A site that combines strands, a helix and a loose chain end poses a mixed chemical problem: a binder must cover greasy side chains while satisfying nearby charges and exposed backbone. Here the target was a lumazine-binding protein from Erysipelotrichaceae, and the binder was a nanobody. All structures and binding outcomes were predicted by computation, not measured.

Target: MKQFDAKIITELVDTYMQAVYNGDIETLQTIFYGDAAMYGYLNGYGVMATPQVFYDDINSKPTMKENGDDCQYVITHLQVEGNIASVCMQVEGFYGEATVIDMFHLMKIEGVWKITCKTFSQR

Starting nanobody: QVQLVESGGGLVQAGGSLRLSCAASGLTSGVFQVGWFRQAPGKEREFVAAILSKDRTLYADSVKGRFTISRDNSKNTQYLQMNSLKPEDTAVYYCAALQFTDSSGDYAEFYWGQGTQVTVSS

The two are predicted to dock like this:
């Protein structure tokens, strides 16, 4: 039964940002669907990838926590429709000074919300 | 029922200042984000500034250091102080709130004001 789904999704987004900030891949693996699509643009260069590529990138450099970055986000869209949802957010101070736009699509799979698609733009 | 009403827009020369106000009614303890967005002609609506949980503030990079968001809980009103205005700040400015629509937290919605025009001449 669907209870607190919008609240759960806002908590999932916060968990996502904390996990990225800390370089916590194990937590990210709990919130991404394993075959999720991660498509976007990094400084104008297109990327079509899976979450594993994202995890490898996080592991390839110091974490935002180690850098002491002041990274925050704001939700710019949130919609829940039964067992599917979408969230858009704007991240400021990503690895110091980058702005990231993230667009998530989510599904409730066996009672658990998972990110199935992330479309993004980092500038 | 949530109602957001903006005021304070107008025409100003570059380098000038404006203060926008947003009078709100119907917001509940379930609100977790309030802020300002803007939309220039032919462009998508973009984030400007927000008051987040625990009273943290966040600003878009393009306005950081020039704009200040604040609130007066006694008047249920939010303010956007805009200093050092530039022609690229020209837009319709919208007050917005993100709030759960029911006590169960199954849904949330953005609530928007009607907008107030800010025009910055060079």
């Amino acid at each position: 039964m669907k209870q607190f789904d919008a609240k759960i999704i806002t908590e999932l987004v916060d968990t996502y940002m904390q996990a990225v900030y800390n370089g916590d891949i194990e937590t990210l693996q709990t919130i991404f669907y394993g075959d999720a699509a991660m498509y976007g643009y990094l400084n104008g260069y297109g990327v079509m990838a899976t979450p594993q590529v994202f995890y490898d990138d996080i592991n390839s450099k110091p974490t935002m926590k180690e850098n002491g970055d002041d990274c925050q986000y704001v939700i710019t869209h949130l919609q829940v429709e039964g067992n599917i949802a979408s969230v858009c957010m704007q991240v400021e101070g990503f690895y110091g000074e980058a702005t990231v736009i993230d667009m998530f699509h989510l599904m409730k799979i066996e009672g658990v919300w998972k990110i199935t698609c992330k479309t993004f733009s980092q500038r | 029922q949530v109602q957001l009403v903006e005021s304070g827009g107008g025409l100003v020369q570059a380098g000038g200042s404006l203060r926008l106000s947003c009078a709100a009614s119907g917001l509940t303890s379930g609100v977790f984000q309030v802020g300002w967005f803007r939309q220039a002609p032919g462009k998508e609506r973009e984030f400007v500034a927000a008051i987040l949980s625990k009273d943290r503030t966040l600003y878009a990079d393009s306005v950081k250091g020039r704009f200040t968001i604040s609130r007066d809980n006694s008047k249920n009103t939010q303010y956007l102080q805009m200093n050092s205005l530039k022609p690229e700040d020209t837009a319709v400015y919208y007050c917005a709130a993100l709030q759960f629509t029911d006590s169960s937290g199954d849904y949330a919605e953005f609530y928007w004001g009607q907008g107030t025009q800010v025009t910055v001449s060079s």

Numbering runs sequentially along each chain, not by an antibody scheme. Swapped residues always belong to the binder, and the residues they touch to the target. Each candidate was built on, and compared with, the incumbent, the best design so far.

## Candidate 1: positions 33 and 105

Gln33Ser shortened a CDR1 residue that lay against target Val74 and Ile75, hydrogen-bonding to the latter's backbone. Gly105Ser altered a CDR3 residue that made backbone hydrogen bonds with Asp5, Ala6 and Lys7. The pair was predicted to be very unfavorable for binding and was dropped. No reliable pose emerged. Serine may have been too short at 33, or too restrictive at 105.

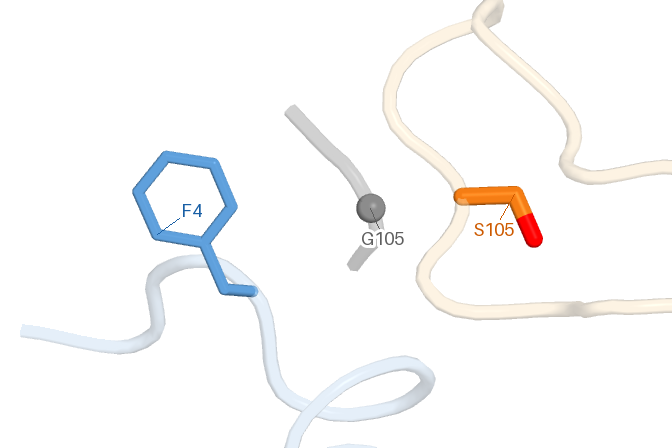
Gly105Ser near target Phe4, overlaid on the earlier pose, with the old side chain gray, the new one orange and target residues blue. Only one of the repeated predictions is pictured each time, with dashes for its possible hydrogen bonds; the text follows the consensus of the predictions, so the two can differ.

## Candidate 2: positions 106 and 108

Asp106Leu and Ala108Tyr both changed CDR3. Asp106 had hydrogen-bonded to the backbone of target Phe4 and Ala6, while Ala108 grazed Ala6 and Leu78. With these swaps, the modelled interaction was badly undermined, and the incumbent stayed. The pose was uncertain, but leucine's side chain cannot accept hydrogen bonds, and tyrosine may have crowded the loop.

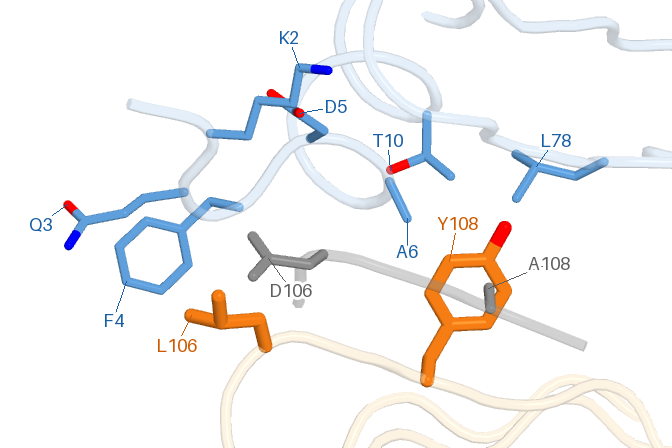
Asp106Leu and Ala108Tyr, overlaid on the earlier pose, near target Lys2 to Ala6, Thr10 and Leu78.

## Candidate 3: positions 100 and 107

Phe100His replaced a CDR3 ring resting on Ala6 and Lys7 of the target helix, and Tyr107His one that brushed Ala6 and Val80. The result was predicted to be a much worse binder and was discarded. It could not be placed confidently; perhaps the smaller, more polar histidine covered the helix poorly.

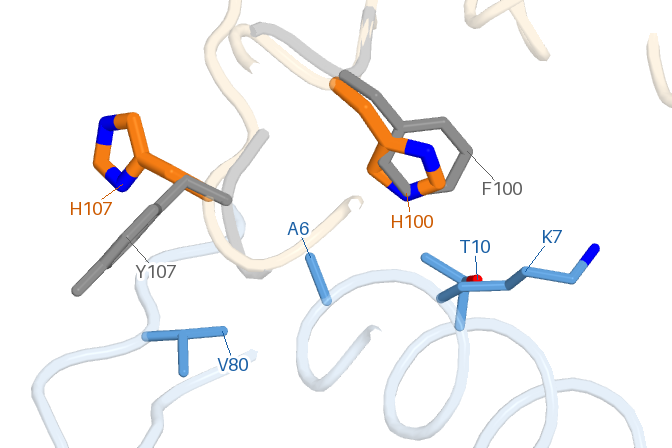
Phe100His and Tyr107His with target Ala6, Lys7, Thr10 and Val80.

## Candidate 4: positions 53 and 107

Ser53Arg lengthened a CDR2 residue with no steady contact, and Tyr107Thr removed the ring near target Ala6 and Val80. In this model, the swaps appeared to leave the nanobody better at binding, and both were kept. Arg53 found no steady partner, Thr107 only grazed Ala6, and binder Gln33 lost its packing on Val74. These contacts did not explain the gain.

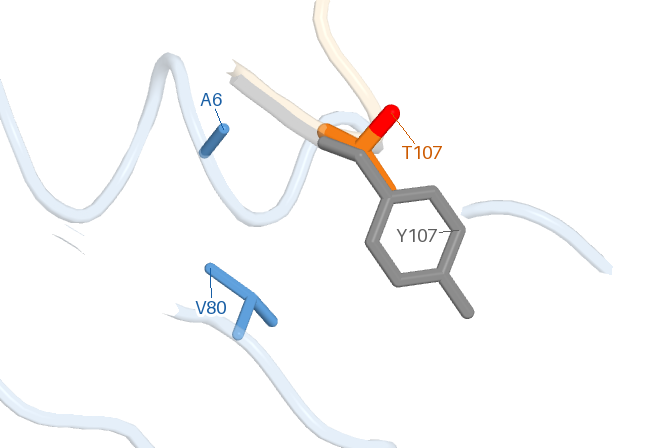
Tyr107Thr with target Ala6 and Val80.

## Candidate 5: positions 59 and 104

Tyr59Phe removed a CDR2 hydroxyl from a residue just touching target Glu92. Ser104Asp added a charge to a CDR3 residue resting on Phe4. The predicted effect was stronger binding, and this became the incumbent. Phe59 remained peripheral, while Asp104 kept Phe4, packed against Lys2 and formed a salt bridge with it, a plausible source of the gain. Binder Leu98 also gained Leu78, although binder Leu52 lost its packing on Val74.

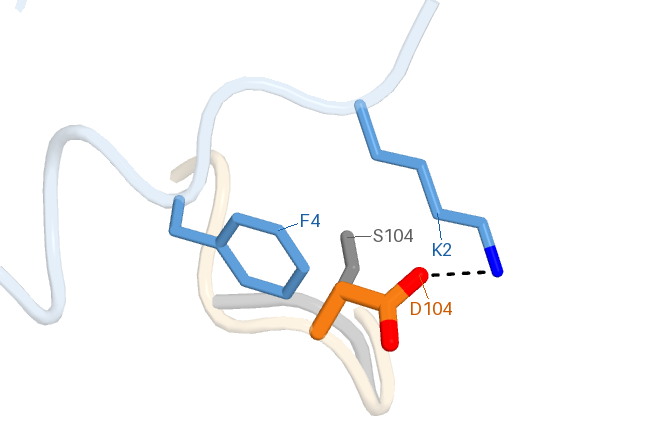
Ser104Asp with target Lys2 and Phe4.

## Candidate 6: positions 58 and 110

Leu58Phe enlarged a CDR2 residue lying across target Gln72, Tyr73, Val74 and Glu92. Phe110Tyr added a hydroxyl to the CDR3 ring covering Ile75, Thr76 and His77. The combination was computed to be strongly unfavorable and was set aside. No dependable pose resulted, and either larger side chain may have fitted badly against the strands.

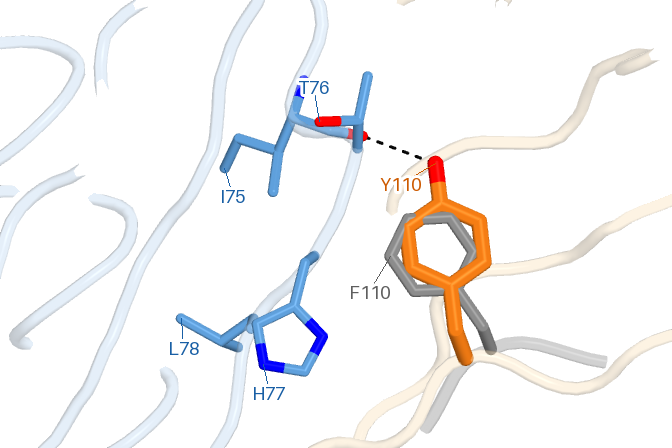
Phe110Tyr with target Ile75, Thr76, His77 and Leu78.

## Candidate 7: positions 58 and 110

Leu58Tyr and Phe110Leu changed the same two strand contacts, putting a ring at 58 and removing the one at 110. The predicted interaction was severely undermined, so the incumbent remained. Again the pose was unresolved. A ring at 58 was common to this candidate and the previous one, suggesting crowding, but the swaps at 110 could equally have been responsible.

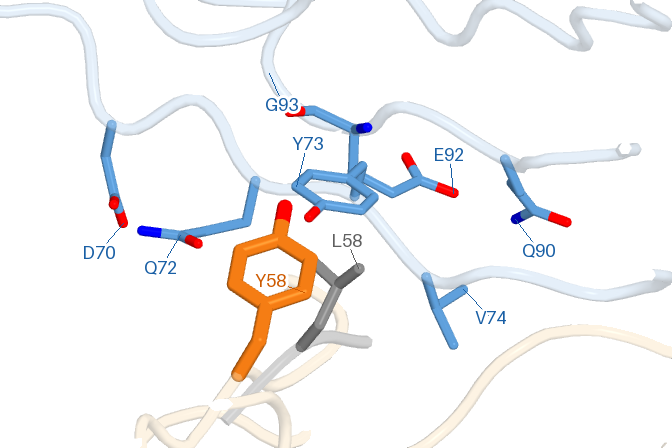
Leu58Tyr with target Gln72, Tyr73, Val74, Glu92 and neighbors.

## Candidate 8: positions 52 and 110

Leu52Met changed a CDR2 residue that now only brushed target Gln72 and Tyr73, while Phe110Asp put a charge in place of the ring over Ile75 to His77. This was expected to be a far worse binder and was not kept. In a different pose, Met52 packed on Gln72, Tyr73, Val74 and Glu92, but Asp110 held no steady contact. Losing the ring's nonpolar cover likely outweighed the added packing.

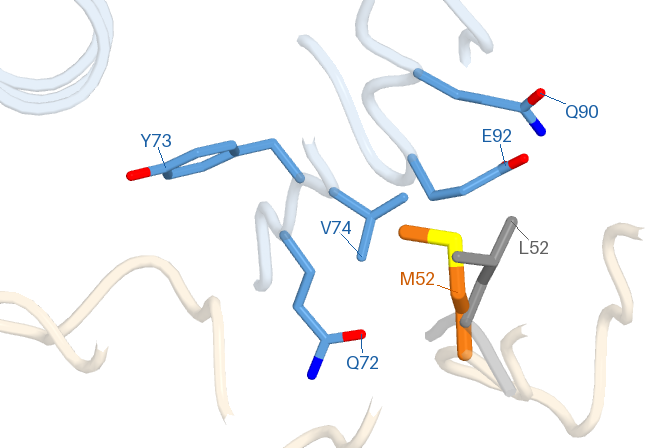
Leu52Met with target Gln72, Tyr73, Val74, Gln90 and Glu92, the old binder overlaid on the new pose.

## Candidate 9: positions 30, 52 and 58

Gly30Asn changed a CDR1 residue without steady contacts. Leu52Ile and Leu58Val introduced beta-branched side chains in CDR2, where Leu52 skimmed target Gln72 and Tyr73 and Leu58 spanned Gln72 to Val74 and Glu92. The trio appeared to improve modelled binding and was carried forward.

Asn30 still had no steady partner, Ile52 packed on Val74, and Val58 retained Gln72 and Tyr73. Binder Arg53 gained a hydrogen bond to target Thr10. Binder Arg56 left Asp70 and Gln72 for a salt bridge with Asp14, and framework Lys64 took up Asp70. Compact side chains may have let CDR2 settle better, though no swap was isolated.

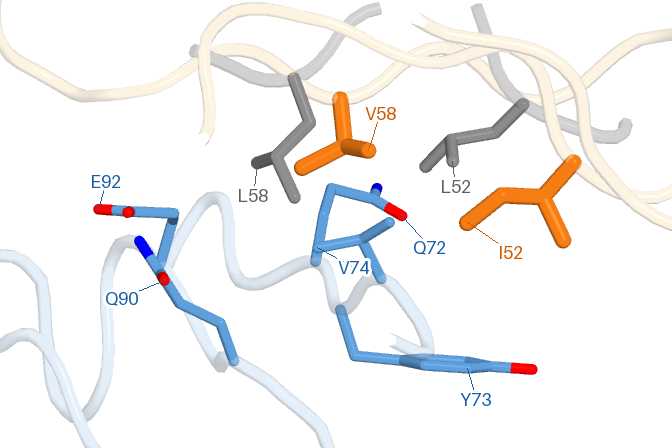
Leu58Val and Leu52Ile with target Gln72, Tyr73, Val74, Gln90 and Glu92.

## Candidate 10: positions 106 and 110

Asp106Ser shortened a residue hydrogen-bonded to the backbone of target Gln3, Phe4 and Ala6, and Phe110Asn replaced the ring over Ile75 to His77. The expected effect was much weaker binding, and neither swap was kept. Ser106 held only its backbone bond to Ala6, while Asn110 merely skimmed Thr76, His77 and Leu78. Both losses probably contributed.

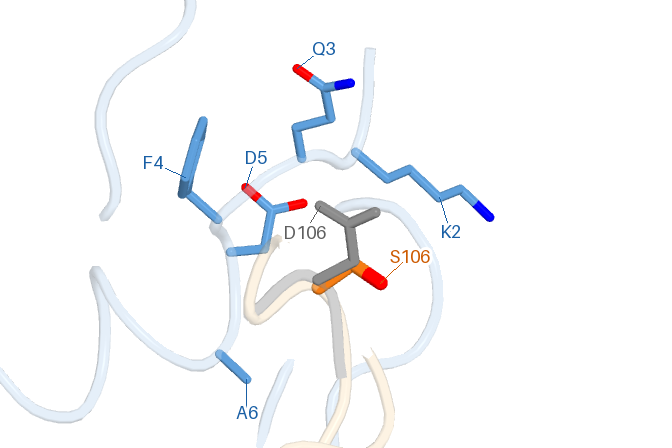
Asp106Ser with target Lys2 to Ala6.

## Candidate 11: positions 52 and 110

Ile52Met altered the contact with target Val74, and Phe110Asp again replaced the ring over Ile75 to His77. The pair was predicted to be highly unfavorable, and the incumbent stood. Met52 packed on Tyr73 and Val74, but Asp110 was again without a steady partner. Binder Arg56 gained a hydrogen bond to Gln72, while binder Phe32 lost Ile75 and binder Arg53 lost a salt bridge with Asp14. The missing ring was the likelier cause.

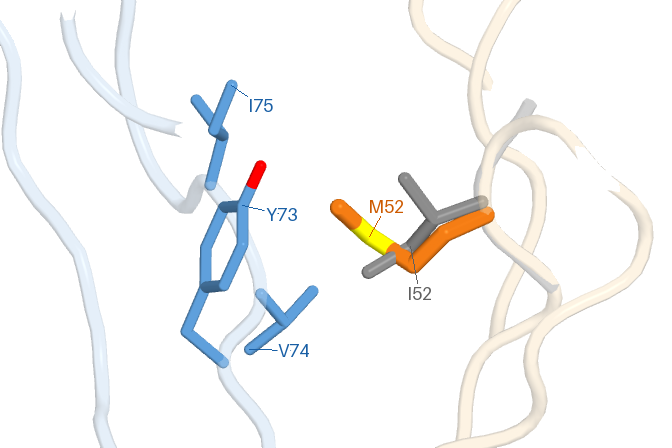
Ile52Met with target Tyr73, Val74 and Ile75.

## Candidate 12: positions 104 and 108

Asp104Thr removed the charge from a residue paired with target Lys2 and resting on Phe4. Ala108Gly removed a methyl group that now packed on Leu78. Together they greatly undermined the computed interaction and were dropped. Thr104 only grazed Lys2, and Gly108 only grazed Leu78; binder Gln33 and Ile52 also lost their packing on Val74. Losing the salt bridge and loosening CDR3 may both have mattered.

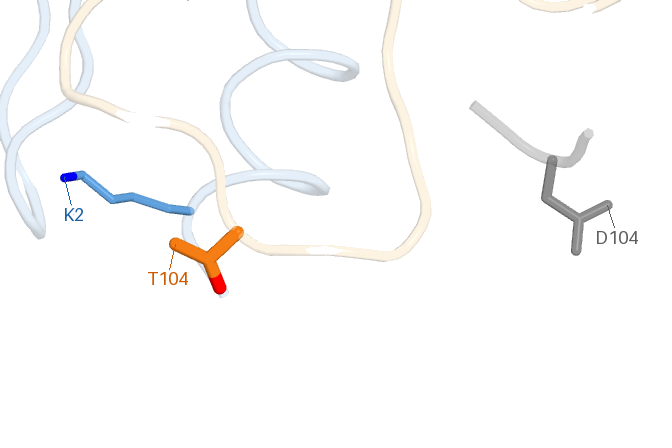
Asp104Thr with target Lys2, the old binder overlaid on the new pose.

## Candidate 13: positions 56 and 104

Arg56Tyr and Asp104Val neutralized the residues salt-bridged to target Asp14 and Lys2, respectively. The result was predicted to be a worse binder, so the incumbent stayed. Tyr56 just reached Gln72, Val104 packed only on Phe4, and binder Arg53 lost its bond to Thr10. Nonpolar contact apparently could not replace the charge pairs.

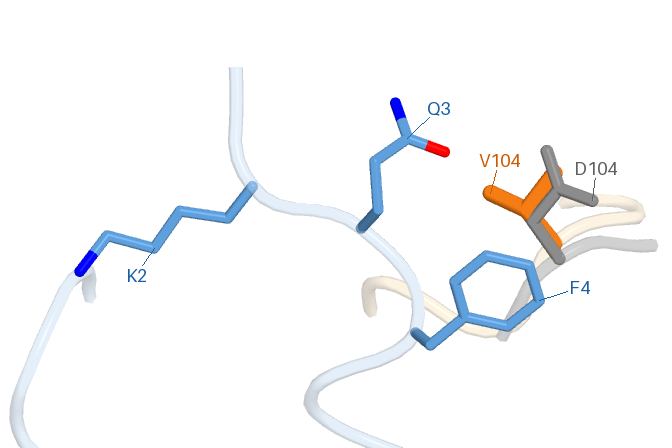
Asp104Val with target Lys2, Gln3 and Phe4.

## Candidate 14: positions 32 and 59

Phe32Ile shrank a CDR1 residue lying on target Thr10 and Ile75, and Phe59Tyr restored the original residue at the edge of Glu92. In the model, this left the nanobody better at binding, and it became the incumbent. Ile32 only brushed Thr10, and Tyr59 stayed peripheral. Binder Ala50, Ile52 and Arg53 gained packing on Val74, Tyr73 and Asp14, respectively, while other contacts with Thr10 and Val74 were lost. The smaller residue may have let CDR2 sit closer.

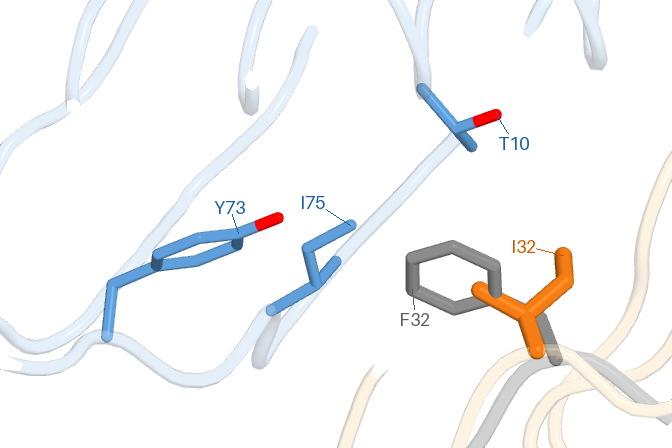
Phe32Ile with target Thr10, Tyr73 and Ile75.

## Candidate 15: positions 100 and 107

Phe100Tyr added a hydroxyl to the ring on target Ala6 and Lys7, and Thr107Met lengthened a residue grazing Ala6. Predicted binding became neither clearly stronger nor weaker, and the incumbent was retained. Tyr100 kept its packing and hydrogen-bonded to Thr10, and Met107 reached Val80, but binder Val58 lost Tyr73. Gains and losses may have cancelled.

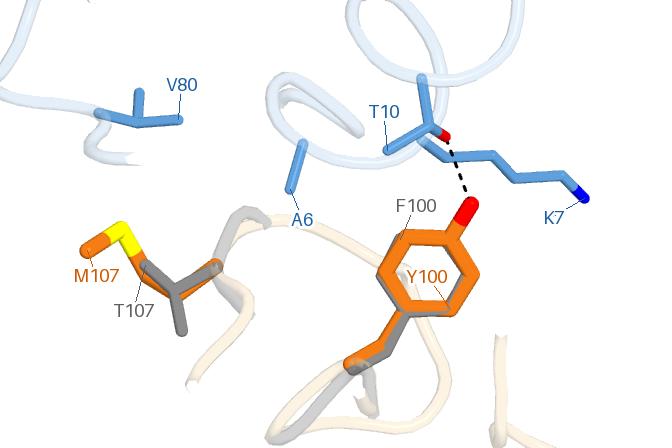
Phe100Tyr and Thr107Met with target Ala6, Lys7, Thr10 and Val80.

## What the target wants

Candidate 14 was the best overall, predicted to bind far better than the start, with a confidently modelled interface. It carried Gly30Asn, Phe32Ile, Leu52Ile, Ser53Arg, Leu58Val, Ser104Asp and Tyr107Thr.

Final nanobody: QVQLVESGGGLVQAGGSLRLSCAASGLTSNVIQVGWFRQAPGKEREFVAAIIRKDRTVYADSVKGRFTISRDNSKNTQYLQMNSLKPEDTAVYYCAALQFTDSDGDTAEFYWGQGTQVTVSS

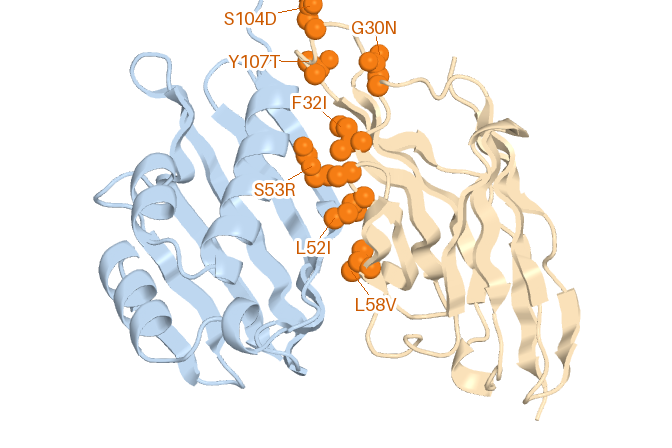
The final complex, with the target pale blue, the binder pale orange and side chains that differ from the start as orange spheres.

Swaps always came in groups, so single-position preferences remain inferences. Along the target strand from Gln72 to Leu78, the predictions favored nonpolar cover: compact binder Ile52 and Val58, with Phe110 and Leu98, supported by framework Phe37 and Phe47 and by Gln33's hydrogen bond to Ile75. Over target Ala6 and Lys7, they favored phenylalanine or tyrosine at 100.

Around that core, they favored matched charges: binder Asp104 for target Lys2, binder Arg53 and Arg56 for Asp14, and binder Lys64 for Asp70. Binder Gly105 and Asp106 suited the exposed backbone at the target's N-terminus.

The predictions argued against replacing Phe110, placing rings at 58, disturbing Gly105, Asp106 or Ala108, and neutralizing the salt bridges.